# Side-chain swaps in a nanobody against a ribosome hibernation promoting factor

The target is ribosome hibernation promoting factor from Bacteroidota, possibly a single domain: MNYTENYEGIKLDVQAVDIEISDAIQESIRKKIAKLKRHAKKIDSIDVYFKEEANQATNTKSVRMRVGVPGNDVFAQDEGDNWYQLLDNVEDKLVRQLQKK

The binder starts as this nanobody: QVQLQESGGGLVQAGGSLRLSCAASGTTSIIDIMGWYRQAPGKEREFVATIFRDGFAFYADSVKGRFTISRDNAKNTVYLQMNSLKPEDTAVYYCAVLLEDDETRNYWGQGTQVTVSS

The predicted pose of the binder on its target:
């Protein structure tokens, strides 16, 4: 499942090859964007990449994100077993990077 | 104290190619993310490409299909192959890294000039 959307002036590009991302996960992404916006003057674009490894007992899921801001993009990733927790963890890493700018 | 050394910049005609390199030293930490940014005169520094330890890469839309990022984890070195260069690619290109044990701070190189003449 892949999609691109304009969310509140931000180009959101989501890639989830051979994975279906629920409506609830998609809404969680939008809430994360709203929080990220509070920590940057302007966000131009966001890329989200979801990956799931077949035939693995644990840590089958990973999330990678880029937040495009003028001057210095920020990037984070995490691996685990729960999409919601991974999105939370990645957001925390990105917020900390944005606050250091 | 991570040290980053860029090389491979120069003057090239439009349509030409350059290969940039950046070697990281001065750390025993794992380098999680390596990447390239560029800054043209009078503009903000912008993202070009980034690559994770496993080889997964993000690219700016303006360079997709023309630029390829790669890394050699044994040498802590990142590369940028730039093909089909255009005058608008003219900029100082900066290497940046993010350490696995300090995910809040990028380390930056000094930059290498790339000039593309029409």
């Amino acid at each position: 499942m892949n999609y691109t959307e304009n969310y509140e002036g931000i180009k959101l590009d989501v890639q989830a090859v051979d994975i279906e991302i629920s409506d609830a996960i998609q809404e969680s992404i939008r809430k994360k964007i709203a929080k990220l916006k509070r920590h940057a003057k302007k966000i131009d674009s966001i890329d989200v990449y979801f990956k799931e490894e077949a035939n693995q007992a644990t840590n089958t899921k990973s999330v990678r994100m880029r937040v495009g801001v003028p001057g210095n993009d920020v990037f984070a990733q995490d691996e685990g077993d729960n999409w919601y927790q991974l999105l939370d963890n990645v957001e925390d890493k990105l917020v900390r990077q944005l606050q250091k700018k | 104290q991570v040290q980053l050394q860029e090389s491979g910049g120069g003057l090239v005609q439009a349509g030409g190619s350059l290969r940039l390199s950046c070697a990281a030293s001065g750390t025993t930490s794992i380098i999680d993310i390596m990447g390239w940014y560029r800054q043209a005169p009078g503009k903000e520094r912008e993202f070009v490409a980034t690559i994770f330890r496993d080889g997964f890469a993000f690219y700016a839309d303006s360079v997709k299909g023309r630029f390829t990022i790669s890394r050699d984890n044994a040498k802590n070195t990142v590369y940028l192959q730039m093909n089909s260069l255009k005058p608008e690619d003219t900029a100082v290109y900066y290497c940046a890294v993010l350490l696995e044990d300090d995910e809040t701070r990028n380390y930056w190189g000094q930059g290498t000039q790339v000039t593309v003449s029409s």

Numbering runs sequentially along each chain, without an antibody scheme. The target site spans strands bearing Tyr49, Arg64, Arg66 and Phe75, a loop from Gly71 to Asp73, and a helix bearing Gln97. All structures and effects here come from computer prediction, not measurement. Each step alters the baseline, the best design so far.

## Step 1: Asn106Tyr

Binder Asn106, in CDR3, only grazes target Asn72 and Asp73. What does tyrosine do here?

Prediction: The swap outperforms in silico and becomes the baseline. Tyr106 lies against target Val74 and Gln97, hydrogen bonding to Gln97 and the Phe75 backbone. Its greater reach probably engages surface that asparagine misses.

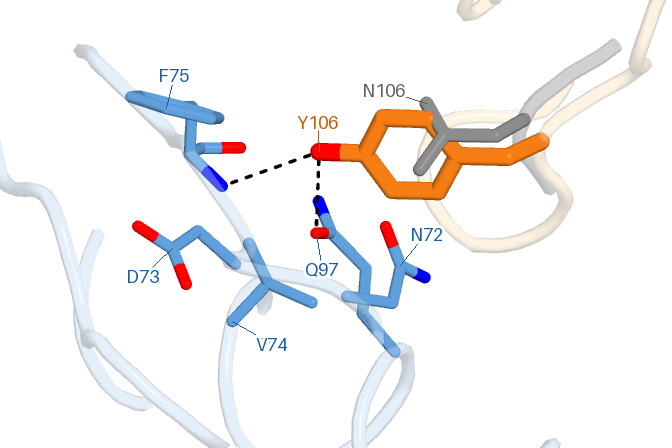
Asn106Tyr (old side chain gray, new orange) with target Asn72, Asp73, Val74, Phe75 and Gln97 in blue. Only one of the repeated predictions is pictured each time, with dashes for its possible hydrogen bonds; the text counts only contacts that most of the models share.

## Step 2: Phe58Glu

In CDR2, binder Phe58 rests on target Arg64, Met65, Arg66 and Phe75. How does an acid compare?

Prediction: Predicted binding is weaker, so Phe58 stays. Glu58 forms a salt bridge with target Arg66 but approaches the negative Asp47. Repulsion and lost packing may outweigh the new pairing.

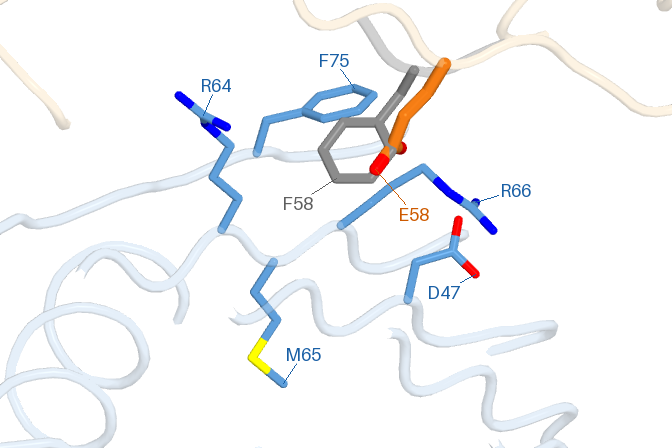
Phe58Glu with target Asp47, Arg64, Met65, Arg66 and Phe75.

## Step 3: Phe56Leu

Binder Phe56, also in CDR2, leans on target Tyr49 and Arg64. What happens with leucine?

Prediction: The swap is predicted to be tolerated, leaving the baseline unchanged. Leu56 touches only Arg64, suggesting that the ring's contact with Tyr49 contributes little.

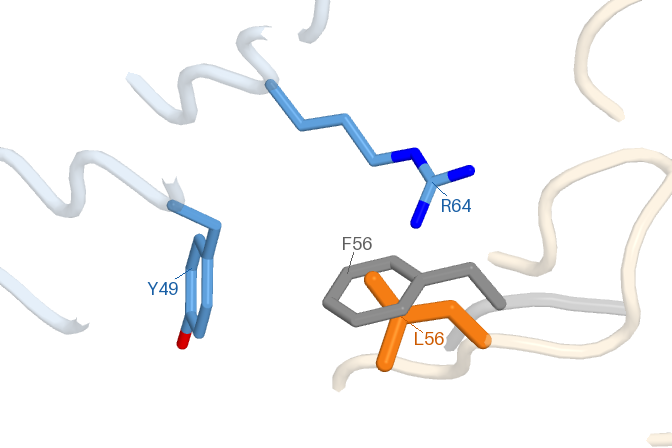
Phe56Leu with target Tyr49 and Arg64.

## Step 4: Ser29Phe

Binder Ser29, in CDR1, has no lasting contact with the target. Does a large ring change anything?

Prediction: Predicted binding is about the same, and Ser29 remains. Phenylalanine finds no consistent partner either, presumably being too far away.

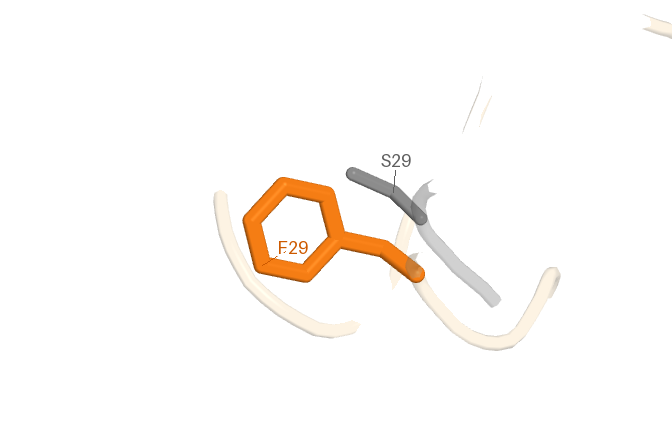
Ser29Phe, with no target residue near enough to draw.

## Step 5: Thr104Phe

Binder Thr104, in CDR3, touches target Arg96 and Lys100, hydrogen bonding to the latter. How does phenylalanine fare?

Prediction: It performs on a par in silico and is not kept. The ring sits against Arg96 and Gln97, perhaps offsetting the lost bond.

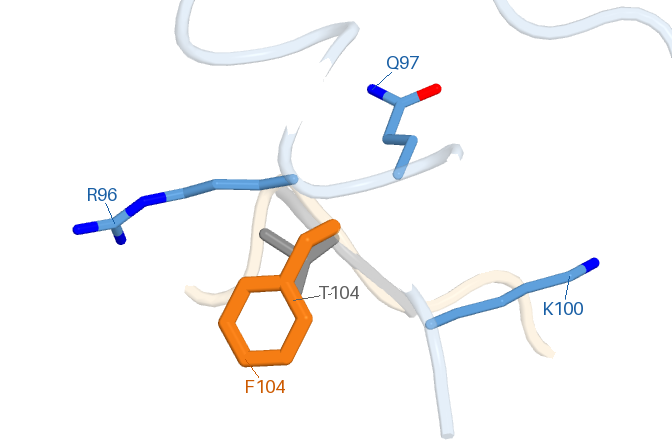
Thr104Phe with target Arg96, Gln97 and Lys100.

## Step 6: Thr104Ser

Serine keeps the hydroxyl of binder Thr104 but drops its methyl. What does that mean beside target Arg96 and Lys100?

Prediction: Predicted binding holds level, so threonine stays. Ser104 preserves both contacts and the hydrogen bond, making the methyl look dispensable.

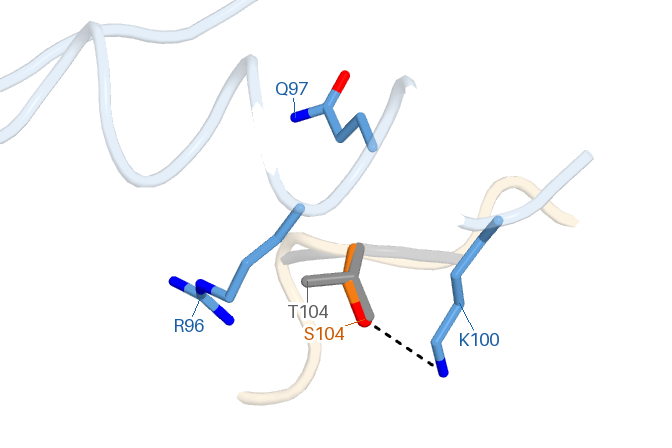
Thr104Ser with target Arg96, Gln97 and Lys100.

## Step 7: Phe58Pro

Binder Phe58 covers target Arg64, Met65, Arg66 and Phe75. What follows from a small, rigid proline?

Prediction: Proline is predicted to be tolerated but is not adopted. Pro58 retains only Phe75, which binder Phe52 now also touches. That may compensate, and unlike glutamate, proline brings no charge.

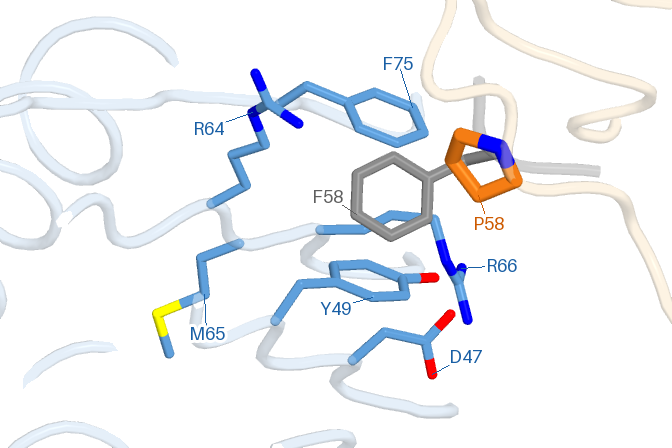
Phe58Pro with target Asp47, Tyr49, Arg64, Met65, Arg66 and Phe75.

## Step 8: Asp54Glu

Binder Asp54, in CDR2, forms a salt bridge with target Arg64. Does a longer acid matter?

Prediction: The two perform alike in silico, and Asp54 stays. Glu54 keeps the bridge while nearing the target's like-charged Glu79, at no evident cost.

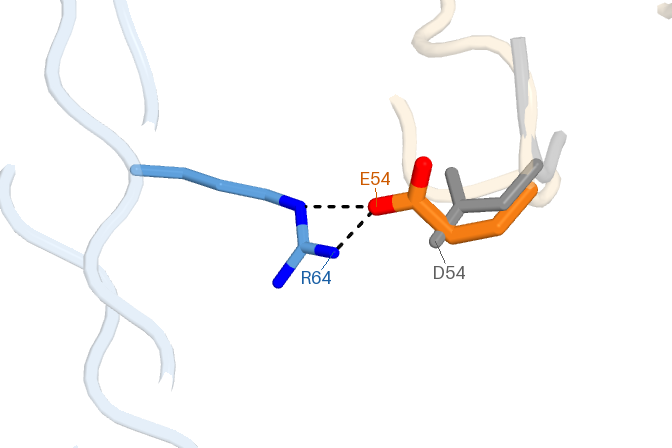
Asp54Glu with target Arg64.

## Step 9: Asp54Asn

Asparagine resembles binder Asp54 without the charge that pairs with target Arg64. What is the effect?

Prediction: Predicted binding is essentially unchanged, as is the baseline. Asn54 merely brushes Arg64, so the salt bridge appears nonessential here.

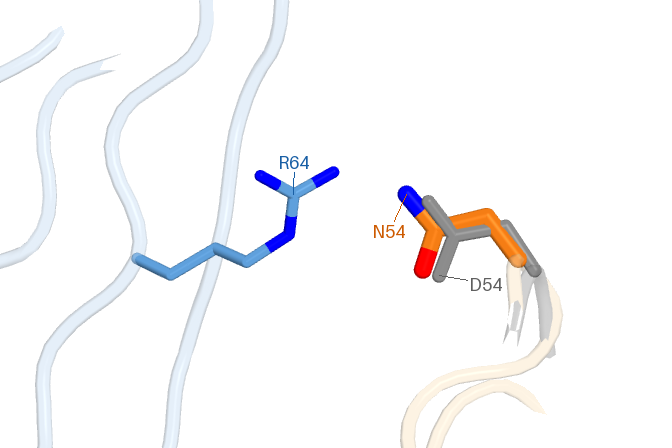
Asp54Asn with target Arg64.

## Step 10: Thr104Leu

Binder Thr104 lies against target Arg96 and bonds to Lys100. How does leucine compare?

Prediction: It underperforms badly in silico and is dropped. No reliable bound arrangement emerges, leaving the cause unclear. Since phenylalanine is tolerated, neither bulk nor the missing hydroxyl alone explains it.

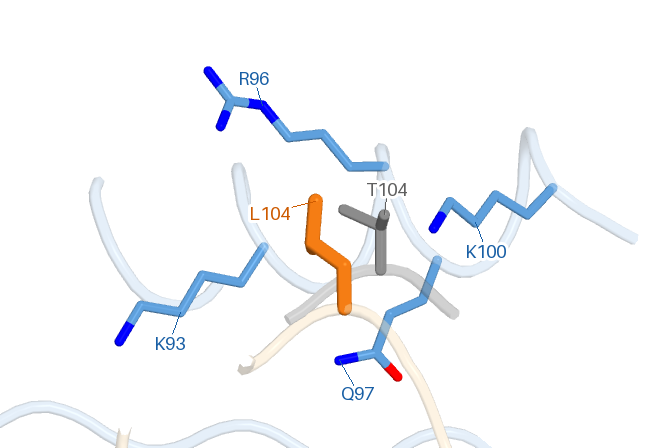
Thr104Leu with target Lys93, Arg96, Gln97 and Lys100.

## Step 11: Phe56Arg

Binder Phe56 contacts target Tyr49 and Arg64. What does a long, positive side chain do?

Prediction: The swap is predicted to be severely damaging, so Phe56 stays. The nanobody cannot be placed with confidence. Repulsion from target Arg64 is plausible, but only a guess.

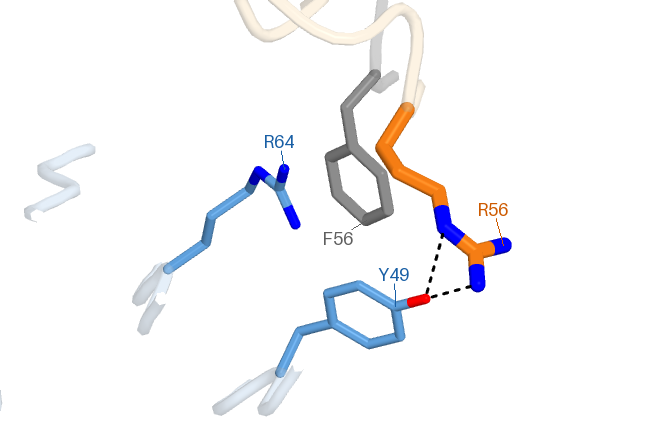
Phe56Arg with target Tyr49 and Arg64.

## Step 12: Glu103Arg

Binder Glu103, in CDR3, forms a salt bridge with target Lys93 and a backbone hydrogen bond to Gln97. What happens when its charge is reversed?

Prediction: Predicted binding is much stronger, making this the new baseline. Arg103 settles against target Gln77, and contacts shift elsewhere: framework Tyr37 and Arg45 hydrogen bond to target Asp73 and Asn72, while binder Phe56 reaches Gln15. The gain may reflect this resettling more than arginine's own contact.

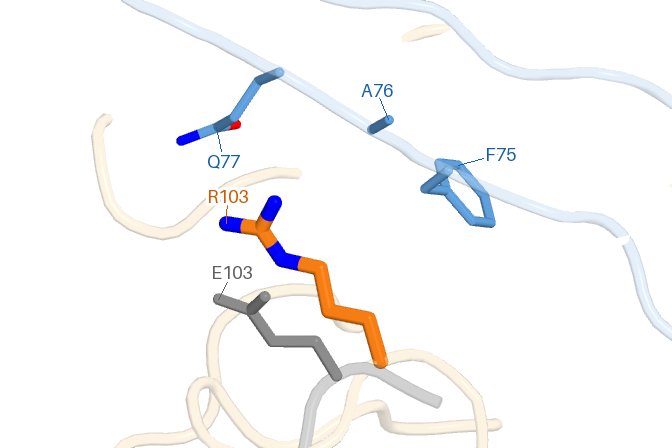
Glu103Arg, the old binder overlaid on the new pose, with target Phe75, Ala76 and Gln77.

## Step 13: Tyr106Asn

Binder Tyr106 now rests on target Asn72 and Asp73, bonding to the Asp73 backbone. How does the original asparagine fare in this setting?

Prediction: The reversion underperforms by a wide margin in silico, and Tyr106 stays. Asn106 touches and bonds to Asn72 alone, while binder Arg45 loses its bonds to target Gly71 and Asn72. Tyrosine seems to help seat the framework on this loop.

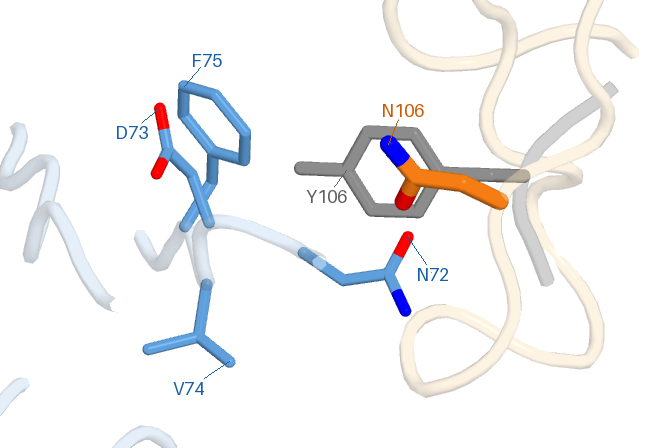
Tyr106Asn with target Asn72, Asp73, Val74 and Phe75.

## Step 14: Phe58Val

Binder Phe58 now spans target Asp47, Tyr49, Arg64 and Arg66. What does valine do?

Prediction: Predicted binding is far weaker, so Phe58 remains. Val58 contacts Tyr49 and Phe75, and binder Arg45 loses its bond to target Asn72. Size alone is a doubtful explanation, given proline's earlier result, but the resettled interface may depend more on the ring.

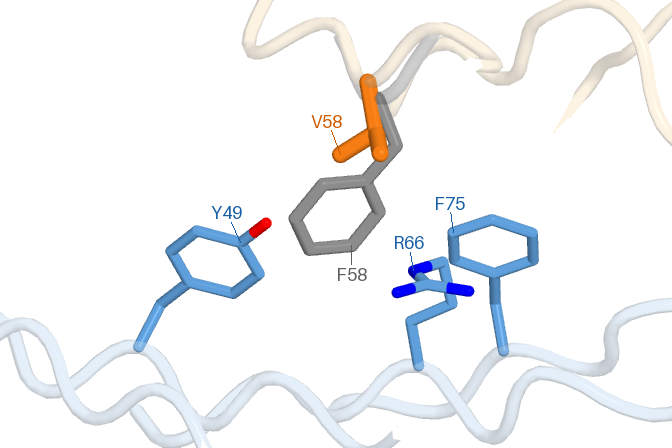
Phe58Val, the old binder overlaid on the new pose, with target Tyr49, Arg66 and Phe75.

## Step 15: Tyr106Gln

Binder Tyr106 lies on target Asn72 and Asp73. How does glutamine, longer than asparagine, compare with it?

Prediction: The swap is predicted to be damaging, though less so than asparagine, and is discarded. Gln106 keeps the Asn72 contact and the bond to the Asp73 backbone, but no longer packs against Asp73. Reach probably recovers part of what the ring provides.

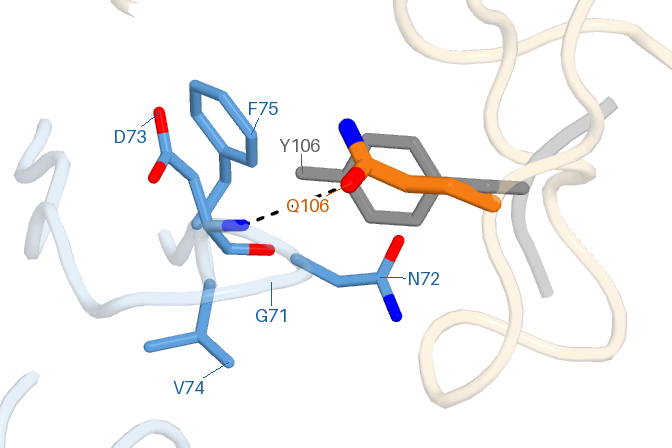
Tyr106Gln with target Gly71, Asn72, Asp73, Val74 and Phe75.

## Step 16: Phe56Gly

Binder Phe56 now touches target Gln15 and Tyr49. What happens with no side chain at all?

Prediction: Glycine is predicted to be highly advantageous and joins the baseline. Its backbone hydrogen bonds to target Tyr49. Binder Phe52 also gains Tyr49, Asp54 meets target Lys51, and Asp32 pairs with target Arg64, while Phe58 leaves Arg64 and Arg66. Glycine's smallness and flexibility probably let the CDR2 backbone approach the strand, which leucine or arginine would hinder.

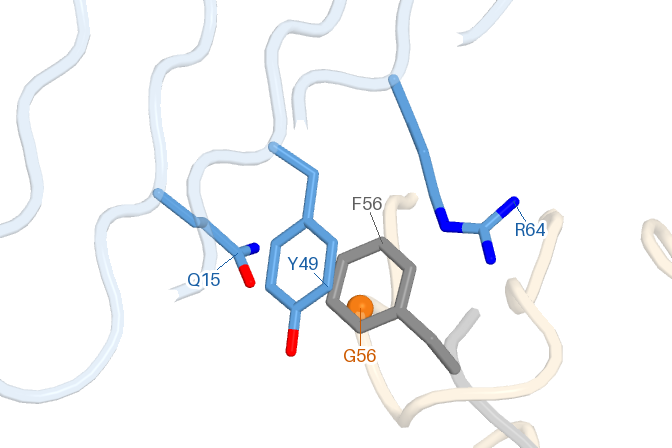
Phe56Gly with target Gln15, Tyr49 and Arg64.

## What this target wants

The best design combines Asn106Tyr, Glu103Arg and Phe56Gly, and far outperforms the start in silico with a confidently modelled interface: QVQLQESGGGLVQAGGSLRLSCAASGTTSIIDIMGWYRQAPGKEREFVATIFRDGGAFYADSVKGRFTISRDNAKNTVYLQMNSLKPEDTAVYYCAVLLEDDRTRYYWGQGTQVTVSS

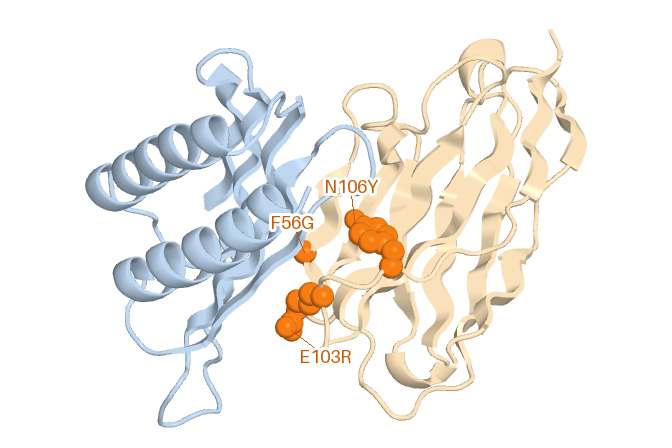
The final complex, target pale blue and binder pale orange, with side chains that differ from the start as orange spheres.

The predictions favor a CDR2 that lies close against the target's strands. Glycine suits binder position 56, with backbone hydrogen bonds from positions 54, 56, 57 and 59 reaching target Lys51, Tyr49, Gln15 and Lys11. Phenylalanine is preferred at 58, where it finally covers target Asp13, Gln15 and Asp47 through Tyr49.

In CDR3, the predictions favor arginine at 103, despite nearby target Arg64, and tyrosine at 106, against target Asn72, Asp73 and Phe75. Framework Tyr37 and Arg45 hydrogen bond to the Gly71 to Asp73 loop, though neither was varied.

Binder positions 29 and 54 look permissive on the earlier baseline, and 104 accepts serine or phenylalanine there. The swaps to avoid, by these predictions, are arginine at 56, glutamate or valine at 58, leucine at 104, and either amide at 106.